Designing a minibinder against Dester_0694

The site on UPF0102 protein Dester_0694, from Desulfurobacteriaceae, posed a mixed chemical problem. Exposed aromatic and aliphatic side chains lay among lysines, acidic groups and accessible backbone, so a binder had to cover greasy surface without leaving buried polar groups unpaired. Everything said here about structures and binding came from computed predictions, not measurements.

Target sequence: MEESERKKKGELGEKIASRYLLKKGYFIIKKNYKSSFGEIDIIAFDETTKTLLFVEVRLRSENFQVNPLETVDYKKQERIRKTALKFLSKIKFPYESIRFDVIGIIDQKGKLKIDHVEDAF

Starting design, a three-helix minibinder of 71 residues: DDEEIVARLKERIPTPEKRKLIRAVAEFASEVYEDQIREAEKTDEERAELLKELFKENKELYNEILKGLDQ

The predicted pose of the binder on its target:
């Protein structure tokens, strides 16, 4: 089976997303943040607007069927929000706002494409 | 280390302020990683080791960025 390959693809997806965010000028604060409420794949910071970004990374293959529910579902969104609130309660770093983003990484015939949805929820 | 990333950051902020900002952000990131590692070490050693690897990678990134600014 492909369990090892799926884990490697997940790690690759987060690596690709973090490099994309860095190229956009964001700073990476933490990858793989965890609380009792859930997990956040990447926490990043935009110094120009003083915004903390809480980023969910989705790796997709070119073979997936069209699914109108391929967004982060409501229960996952709530877990991410609760985890972000826990993170914010523990820090002293100055920020002005927060944002929840989704980065989709699509494997199209060996070429990876990035779909960055800002303010996704 | 990626030359595009360093160049992007250099373009946005004057160098003395970039150095101060990047050190502040790196210190903030370190604090977050250290807290998460301490929690993981209590119950999940495999996760603690993963976090240590991610922390090392993050520190190396900021060191490379700061090294580029010292030129």
């Amino acid at each position: 089976m492909e369990e090892s390959e799926r884990k490697k693809k997940g790690e690759l997806g987060e690596k690709i997303a973090s490099r994309y965010l860095l190229k956009k000028g964001y700073f990476i604060i933490k990858k793989n943040y965890k609380s009792s409420f859930g997990e956040i794949d990447i926490i990043a910071f935009d110094e120009t607007t003083k915004t903390l970004l809480f980023v969910e990374v989705r790796l997709r293959s070119e073979n997936f069927q069209v699914n109108p529910l391929e967004t982060v579902d409501y229960k996952k969104q709530e877990r991410i929000r609760k985890t972000a609130l826990k993170f914010l309660s523990k820090i002293k770093f100055p920020y002005e706002s927060i944002r929840f983003d989704v980065i989709g990484i699509i494997d199209q015939k060996g070429k990876l494409k990035i779909d960055h949805v800002e303010d996704a929820f | 280390d990626d030359e595009e990333i360093v160049a992007r950051l250099k373009e946005r902020i004057p160098t003395p302020e970039k150095r101060k900002l990047i050190r502040a952000v790196a210190e903030f990131a370190s604090e977050v990683y250290e807290d998460q590692i301490r929690e993981a070490e209590k119950t999940d050693e495999e996760r603690a080791e993963l976090l240590k690897e991610l922390f090392k990678e993050n520190k190396e990134l900021y060191n490379e960025i700061l090294k580029g600014l010292d030129q």

Each step edited the best design so far, called the reference, and edits were carried forward only if the variant outranked it.

Step 1 put phenylalanine in place of Arg8 in helix 1 and glycine in place of Val25 in helix 2. Arg8 had hydrogen-bonded to the backbone of target Lys23, while Val25 had rested against target Phe27 and Phe93. Computed binding went down sharply, and no reliable binding position emerged. Glycine removes nonpolar bulk and destabilizes helices, a plausible cause, although the pairing left the blame uncertain.

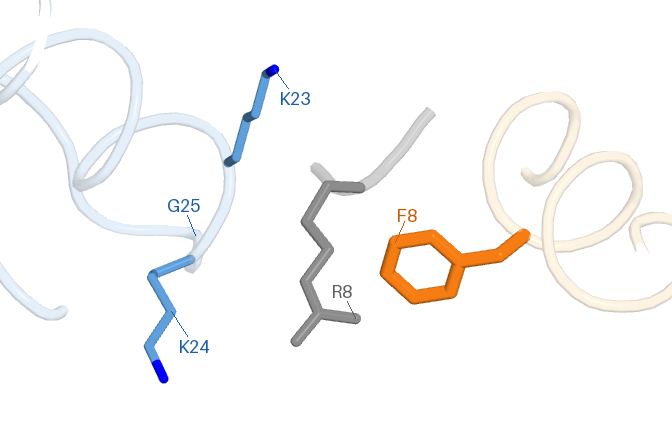
Phenylalanine (orange) in place of Arg8 (gray), overlaid on the earlier pose, with target Lys23, Lys24 and Gly25 (blue). Each close-up shows one of several predicted models, with close polar atoms joined by dashes; the text goes by what most predictions agree on, which may be fewer bonds.

Step 2 placed asparagine in place of Ile13, a loop residue that had leaned on target Glu47. The variant ranked far lower and could not be placed with confidence. One contact hardly explained so much; perhaps isoleucine also helped organize the turn between the binder's first two helices.

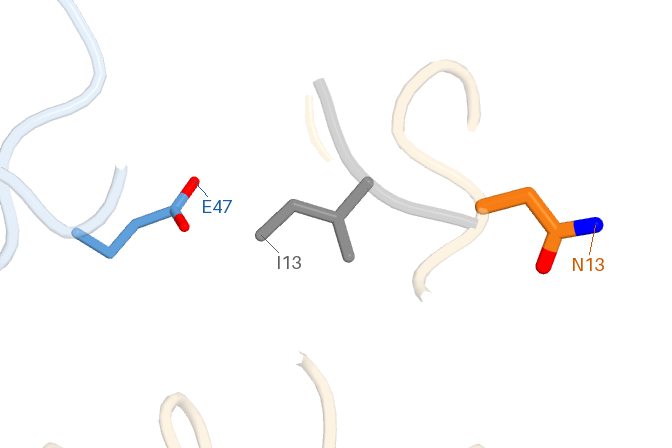
Asparagine in place of Ile13, with target Glu47.

Step 3 tried methionine in place of Gln36 in helix 2. The glutamine had lain against target Lys30 and Tyr33 and hydrogen-bonded to the backbone of Lys34. The modelled interface deteriorated severely, leaving no dependable arrangement. Methionine has similar reach but lacks an amide, which suggested that the hydrogen bond mattered.

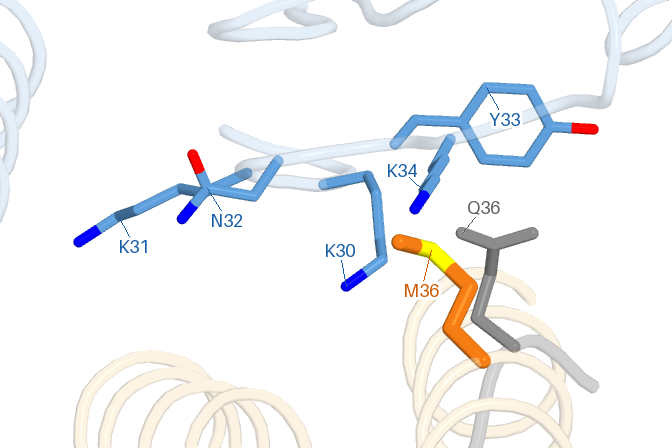
Methionine in place of Gln36, with target residues Lys30 through Lys34.

Step 4 combined valine in place of Asp2 in helix 1 with leucine in place of Asn58 in helix 3. Asp2 had only grazed target Arg19, and Asn58 target Ile28 and Ile29. The pair was predicted to boost binding and entered the reference. Leu58 settled against target Ile28, while Val2 made no lasting contact. Matching one aliphatic side chain with another was the likelier benefit, though neither edit was tested alone.

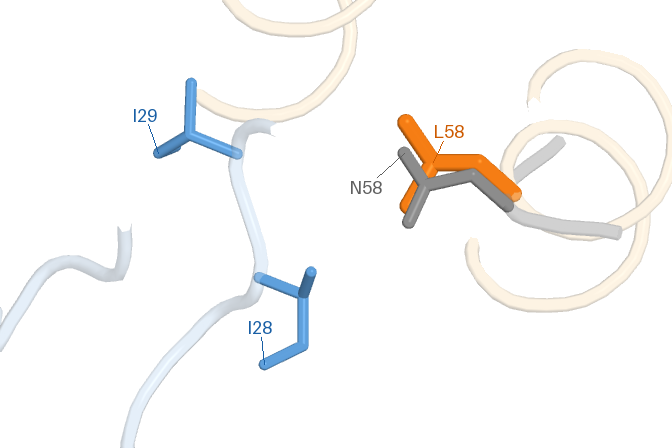
Leucine in place of Asn58, with target Ile28 and Ile29.

Step 5 introduced phenylalanine in place of Val32 in helix 2 and tryptophan in place of Arg47 in helix 3. Val32 had touched target Lys30, Tyr33 and Phe87. Arg47 had hydrogen-bonded to the backbone and side chain of target Asn32 and lain along Lys34, close to the positive charges of Lys30 and Lys34. This variant ranked much worse, without a trustworthy model of the complex. Crowding by the rings or loss of the hydrogen bonds could have been responsible.

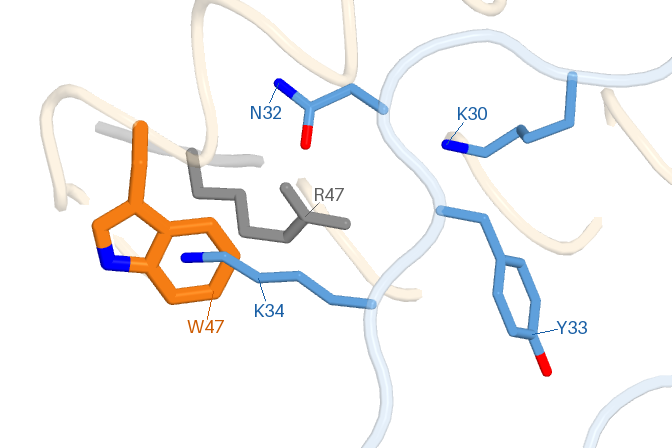
Tryptophan in place of Arg47, overlaid on the earlier pose, with target Lys30, Asn32, Tyr33 and Lys34.

Step 6 put histidine in place of Lys18 and tyrosine in place of Ala24, both in helix 2. Lys18 had lacked a consistent target partner, and Ala24 had just reached target Phe93. Computed binding stayed about level, and neither edit was kept. His18 remained unengaged, while Tyr24 covered target Phe93 and Pro94. Binder Arg12 and Val32 gained contacts, but Val25 left target Phe93, Arg8 lost its hydrogen bond and Arg12 its salt bridge to target Glu47. Gains and losses may have cancelled.

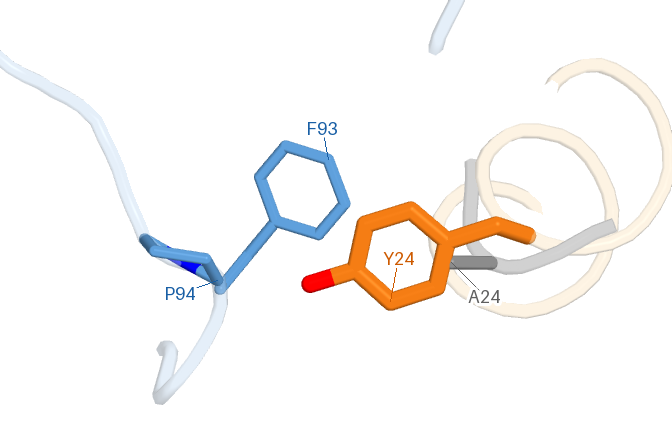
Tyrosine in place of Ala24, with target Phe93 and Pro94.

Step 7 tested glutamine in place of Leu54, which had rested on target Lys31 from helix 3. The modelled interface improved, making this the new reference. Gln54 preserved that contact and added a hydrogen bond to target Asn32, although binder Arg47 gave up its bond to the same side chain and binder Glu4 left target Lys23. Glutamine probably suited this polar edge by offering both methylene groups and an amide.

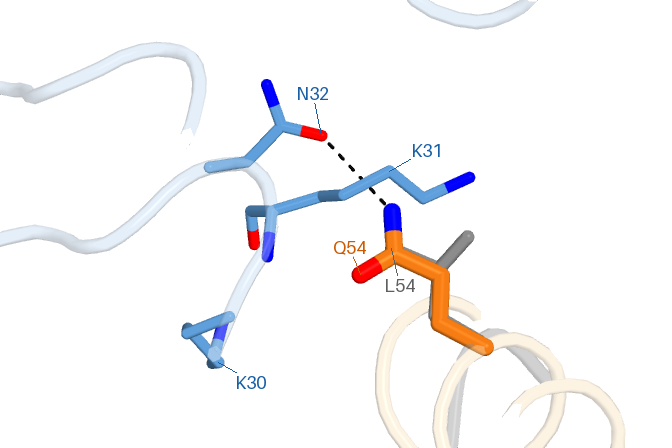
Glutamine in place of Leu54, with target Lys30, Lys31 and Asn32.

Step 8 paired tyrosine in place of Ala24, again at the fringe of target Phe93, with tryptophan in place of the binder's Tyr33 in helix 2. That residue had contacted target Lys30 and hydrogen-bonded to the backbone of Lys31. The variant ranked lower. Tyr24 again met target Phe93 and Pro94, and binder Arg12 gained polar contacts. Trp33 touched target Lys30 and Lys31 but bonded to the backbone of Ile29 instead. Since Tyr24 had appeared in a neutral pair, suspicion fell on tryptophan and its shifted hydrogen bond, without proof.

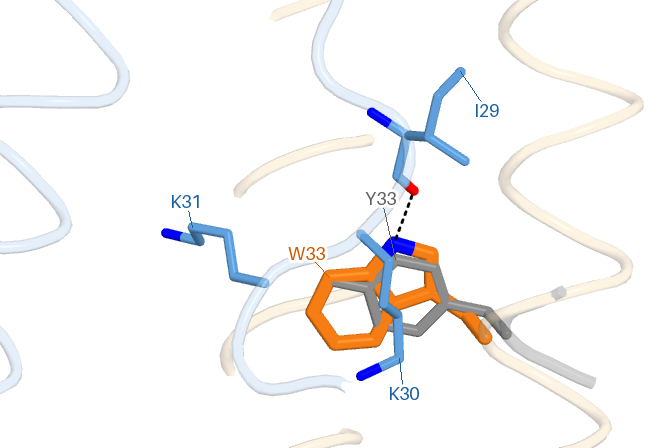
Tryptophan in place of binder Tyr33, with target Ile29, Lys30 and Lys31.

Step 9 brought phenylalanine in place of Gln36 and histidine in place of Gln54. The glutamines had hydrogen-bonded to the target's Lys34 backbone and to Asn32, respectively. The edits were predicted to diminish binding greatly, and the binder's placement became uncertain. Losing the amide at position 36 might have sufficed, as with methionine, so histidine's effect remained unknown.

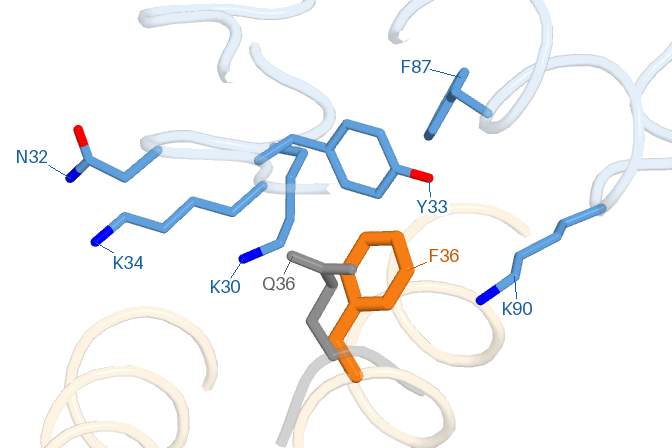
Phenylalanine in place of Gln36, with target Lys30, Tyr33, Lys34 and Phe87.

Step 10 set glutamate in place of Arg8, which had lain against target Lys23 and bonded to its backbone. The ranking was essentially unchanged, and the reference stood. Glu8 only brushed Lys23, implying that arginine's contacts there contributed little.

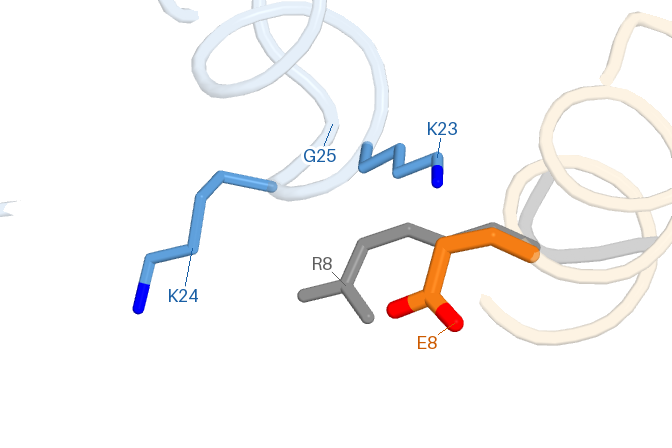
Glutamate in place of Arg8, with target Lys23, Lys24 and Gly25.

Step 11 put tryptophan in place of Arg8, the same partner of target Lys23. Computed binding held roughly steady, so arginine stayed. Trp8 spread across target Leu22, Lys23, Lys24 and Gly25 without the hydrogen bond. This position seemed tolerant, with broader contact bringing no evident reward, which made Gly25 the stronger suspect in step 1.

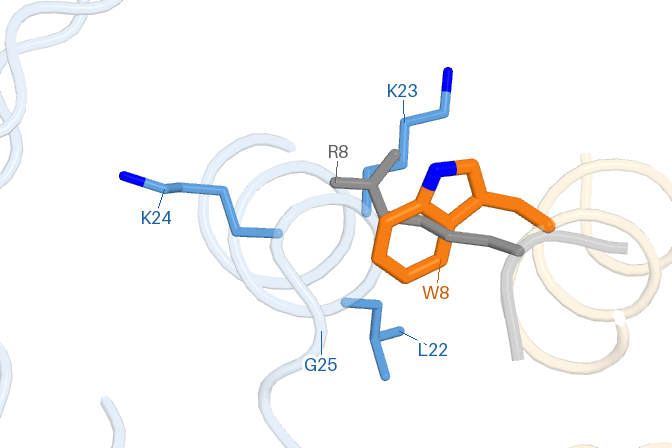
Tryptophan in place of Arg8, the old binder overlaid on the new pose, with target Leu22 through Gly25.

Step 12 tried tryptophan in place of Gln36 and tyrosine in place of Arg47, residues that had bonded to the target backbone at Lys34 and Asn32, respectively. The design ranked far worse, yielding no credible bound arrangement. Rigid rings probably could not reproduce the hydrogen-bond geometry of these flexible side chains, though their separate effects were unresolved.

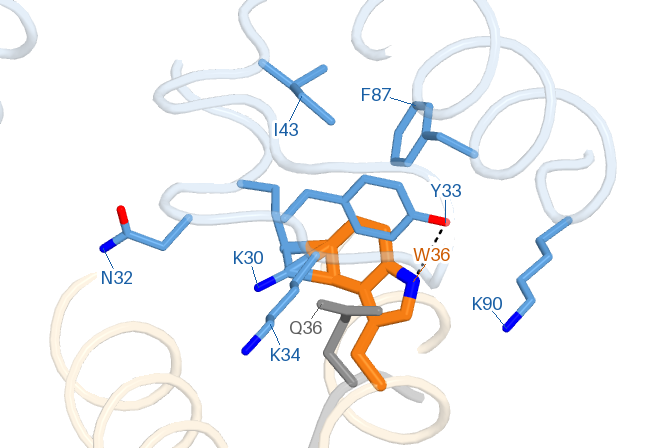
Tryptophan in place of Gln36, with target Lys30, Asn32, Tyr33, Lys34 and Phe87.

Step 13 introduced isoleucine in place of Val25 and histidine in place of Phe28, a turn apart on helix 2. Val25 had touched target Phe27, while Phe28 had sat among target Ile29, Phe87, Ile91 and Phe93. Computed binding went up, and both edits were carried forward. Ile25 reached target Ile29, Phe45 and Phe93, and His28 lay along Ile91, Lys92 and Phe93. Helix 1 gained contacts, while losses elsewhere included the salt bridge from binder Asp35 to target Lys90. Isoleucine may have filled the hydrophobic patch while histidine suited its more polar rim, but the credit belonged to the pair.

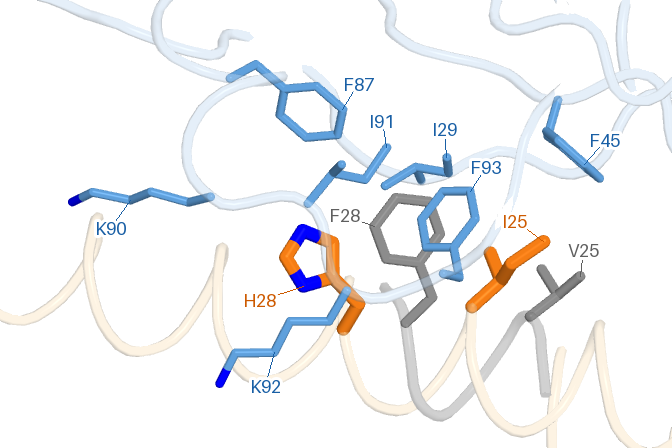
Isoleucine in place of Val25 and histidine in place of Phe28, with target Ile29, Phe45, Ile91, Lys92 and Phe93.

Step 14 tested valine in place of His28, which had lined the target loop from Ile91 to Phe93. The modelled interface deteriorated, and histidine was retained. Val28 kept target Ile91 and Phe93 but missed Lys92. Elsewhere some nonpolar contacts returned, while binder Arg12 lost target Phe27 and Thr48. A short, branched side chain apparently covered this loop less well than the polar ring.

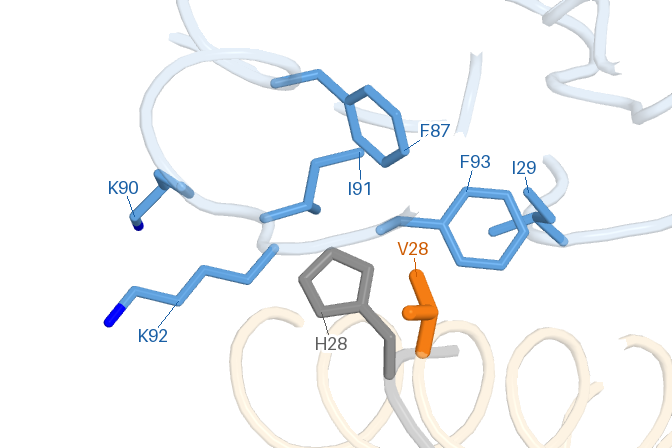
Valine in place of His28, with target Ile91, Lys92 and Phe93.

Step 15 put aspartate in place of Arg47 and glutamine in place of Leu50, both in helix 3. Arg47 had bonded to the backbone of target Asn32 near Lys30 and Lys34, while Leu50 had skimmed target Glu11 and Asn32. Computed binding went down steeply, with no well-defined complex. An acid might seem a natural partner for the lysines, but aspartate is short and cannot donate arginine's hydrogen bond. That offered one explanation, though Gln50 could also have contributed.

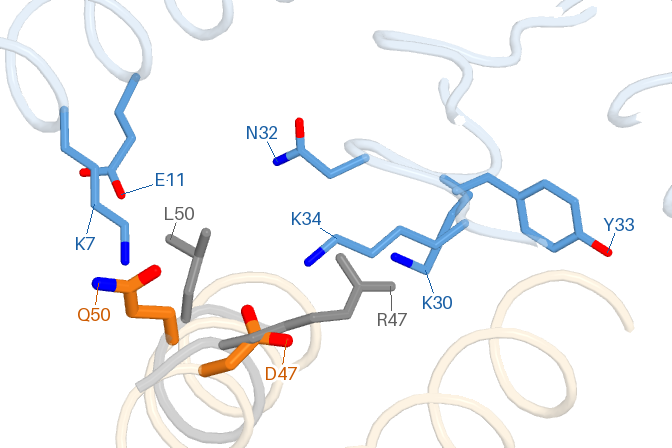
Aspartate in place of Arg47 and glutamine in place of Leu50, with target Glu11, Lys30, Asn32 and Lys34.

Step 16 tried alanine in place of Arg47 alone, removing the side chain that had lain along target Lys34 and bonded to the Asn32 backbone. The variant ranked far lower. Ala47 made no persistent target contact, and binder Ile5, Arg12 and Ile22 lost contacts too. Arginine's interactions apparently outweighed any repulsion from the nearby lysines.

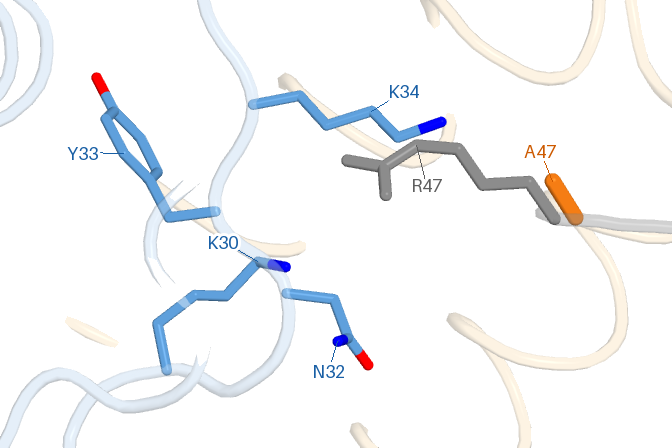
Alanine in place of Arg47, with target Lys30, Asn32, Tyr33 and Lys34.

The best design was the reference from step 13, which carried Val2, Ile25, His28, Gln54 and Leu58 and ranked far higher than the start.

Its sequence: DVEEIVARLKERIPTPEKRKLIRAIAEHASEVYEDQIREAEKTDEERAELLKEQFKELKELYNEILKGLDQ

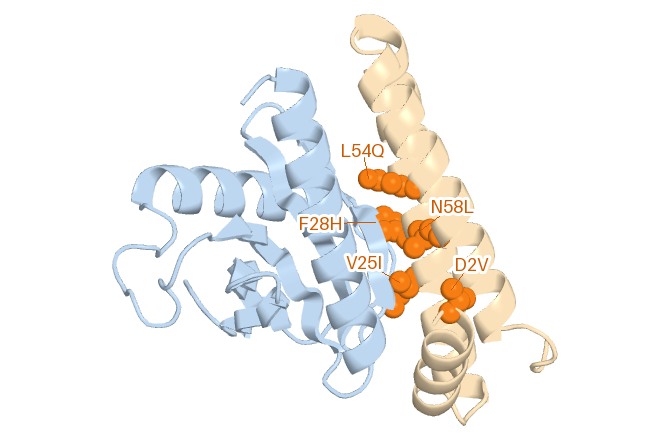
The whole final complex, with the target pale blue, the binder pale orange and side chains that differ from the start as orange spheres.

The predictions favored a nonpolar center, with binder Ile25 against target Ile29, Phe45 and Phe93 and binder Leu58 against target Ile28, although both arrived in paired edits. Around it they favored particular polar side chains: Gln36 and Arg47 to reach the target backbone at Lys34 and Asn32, Gln54 for the Asn32 side chain, probably binder Tyr33 for the Lys31 backbone, and histidine over valine at position 28 beside target Lys92. Position 8 accepted quite different chemistry. The changes to avoid, by the same predictions, were giving up the amide at position 36, replacing Arg47 merely because like charges lay nearby, putting asparagine at position 13 and, probably, stripping position 25 down to glycine.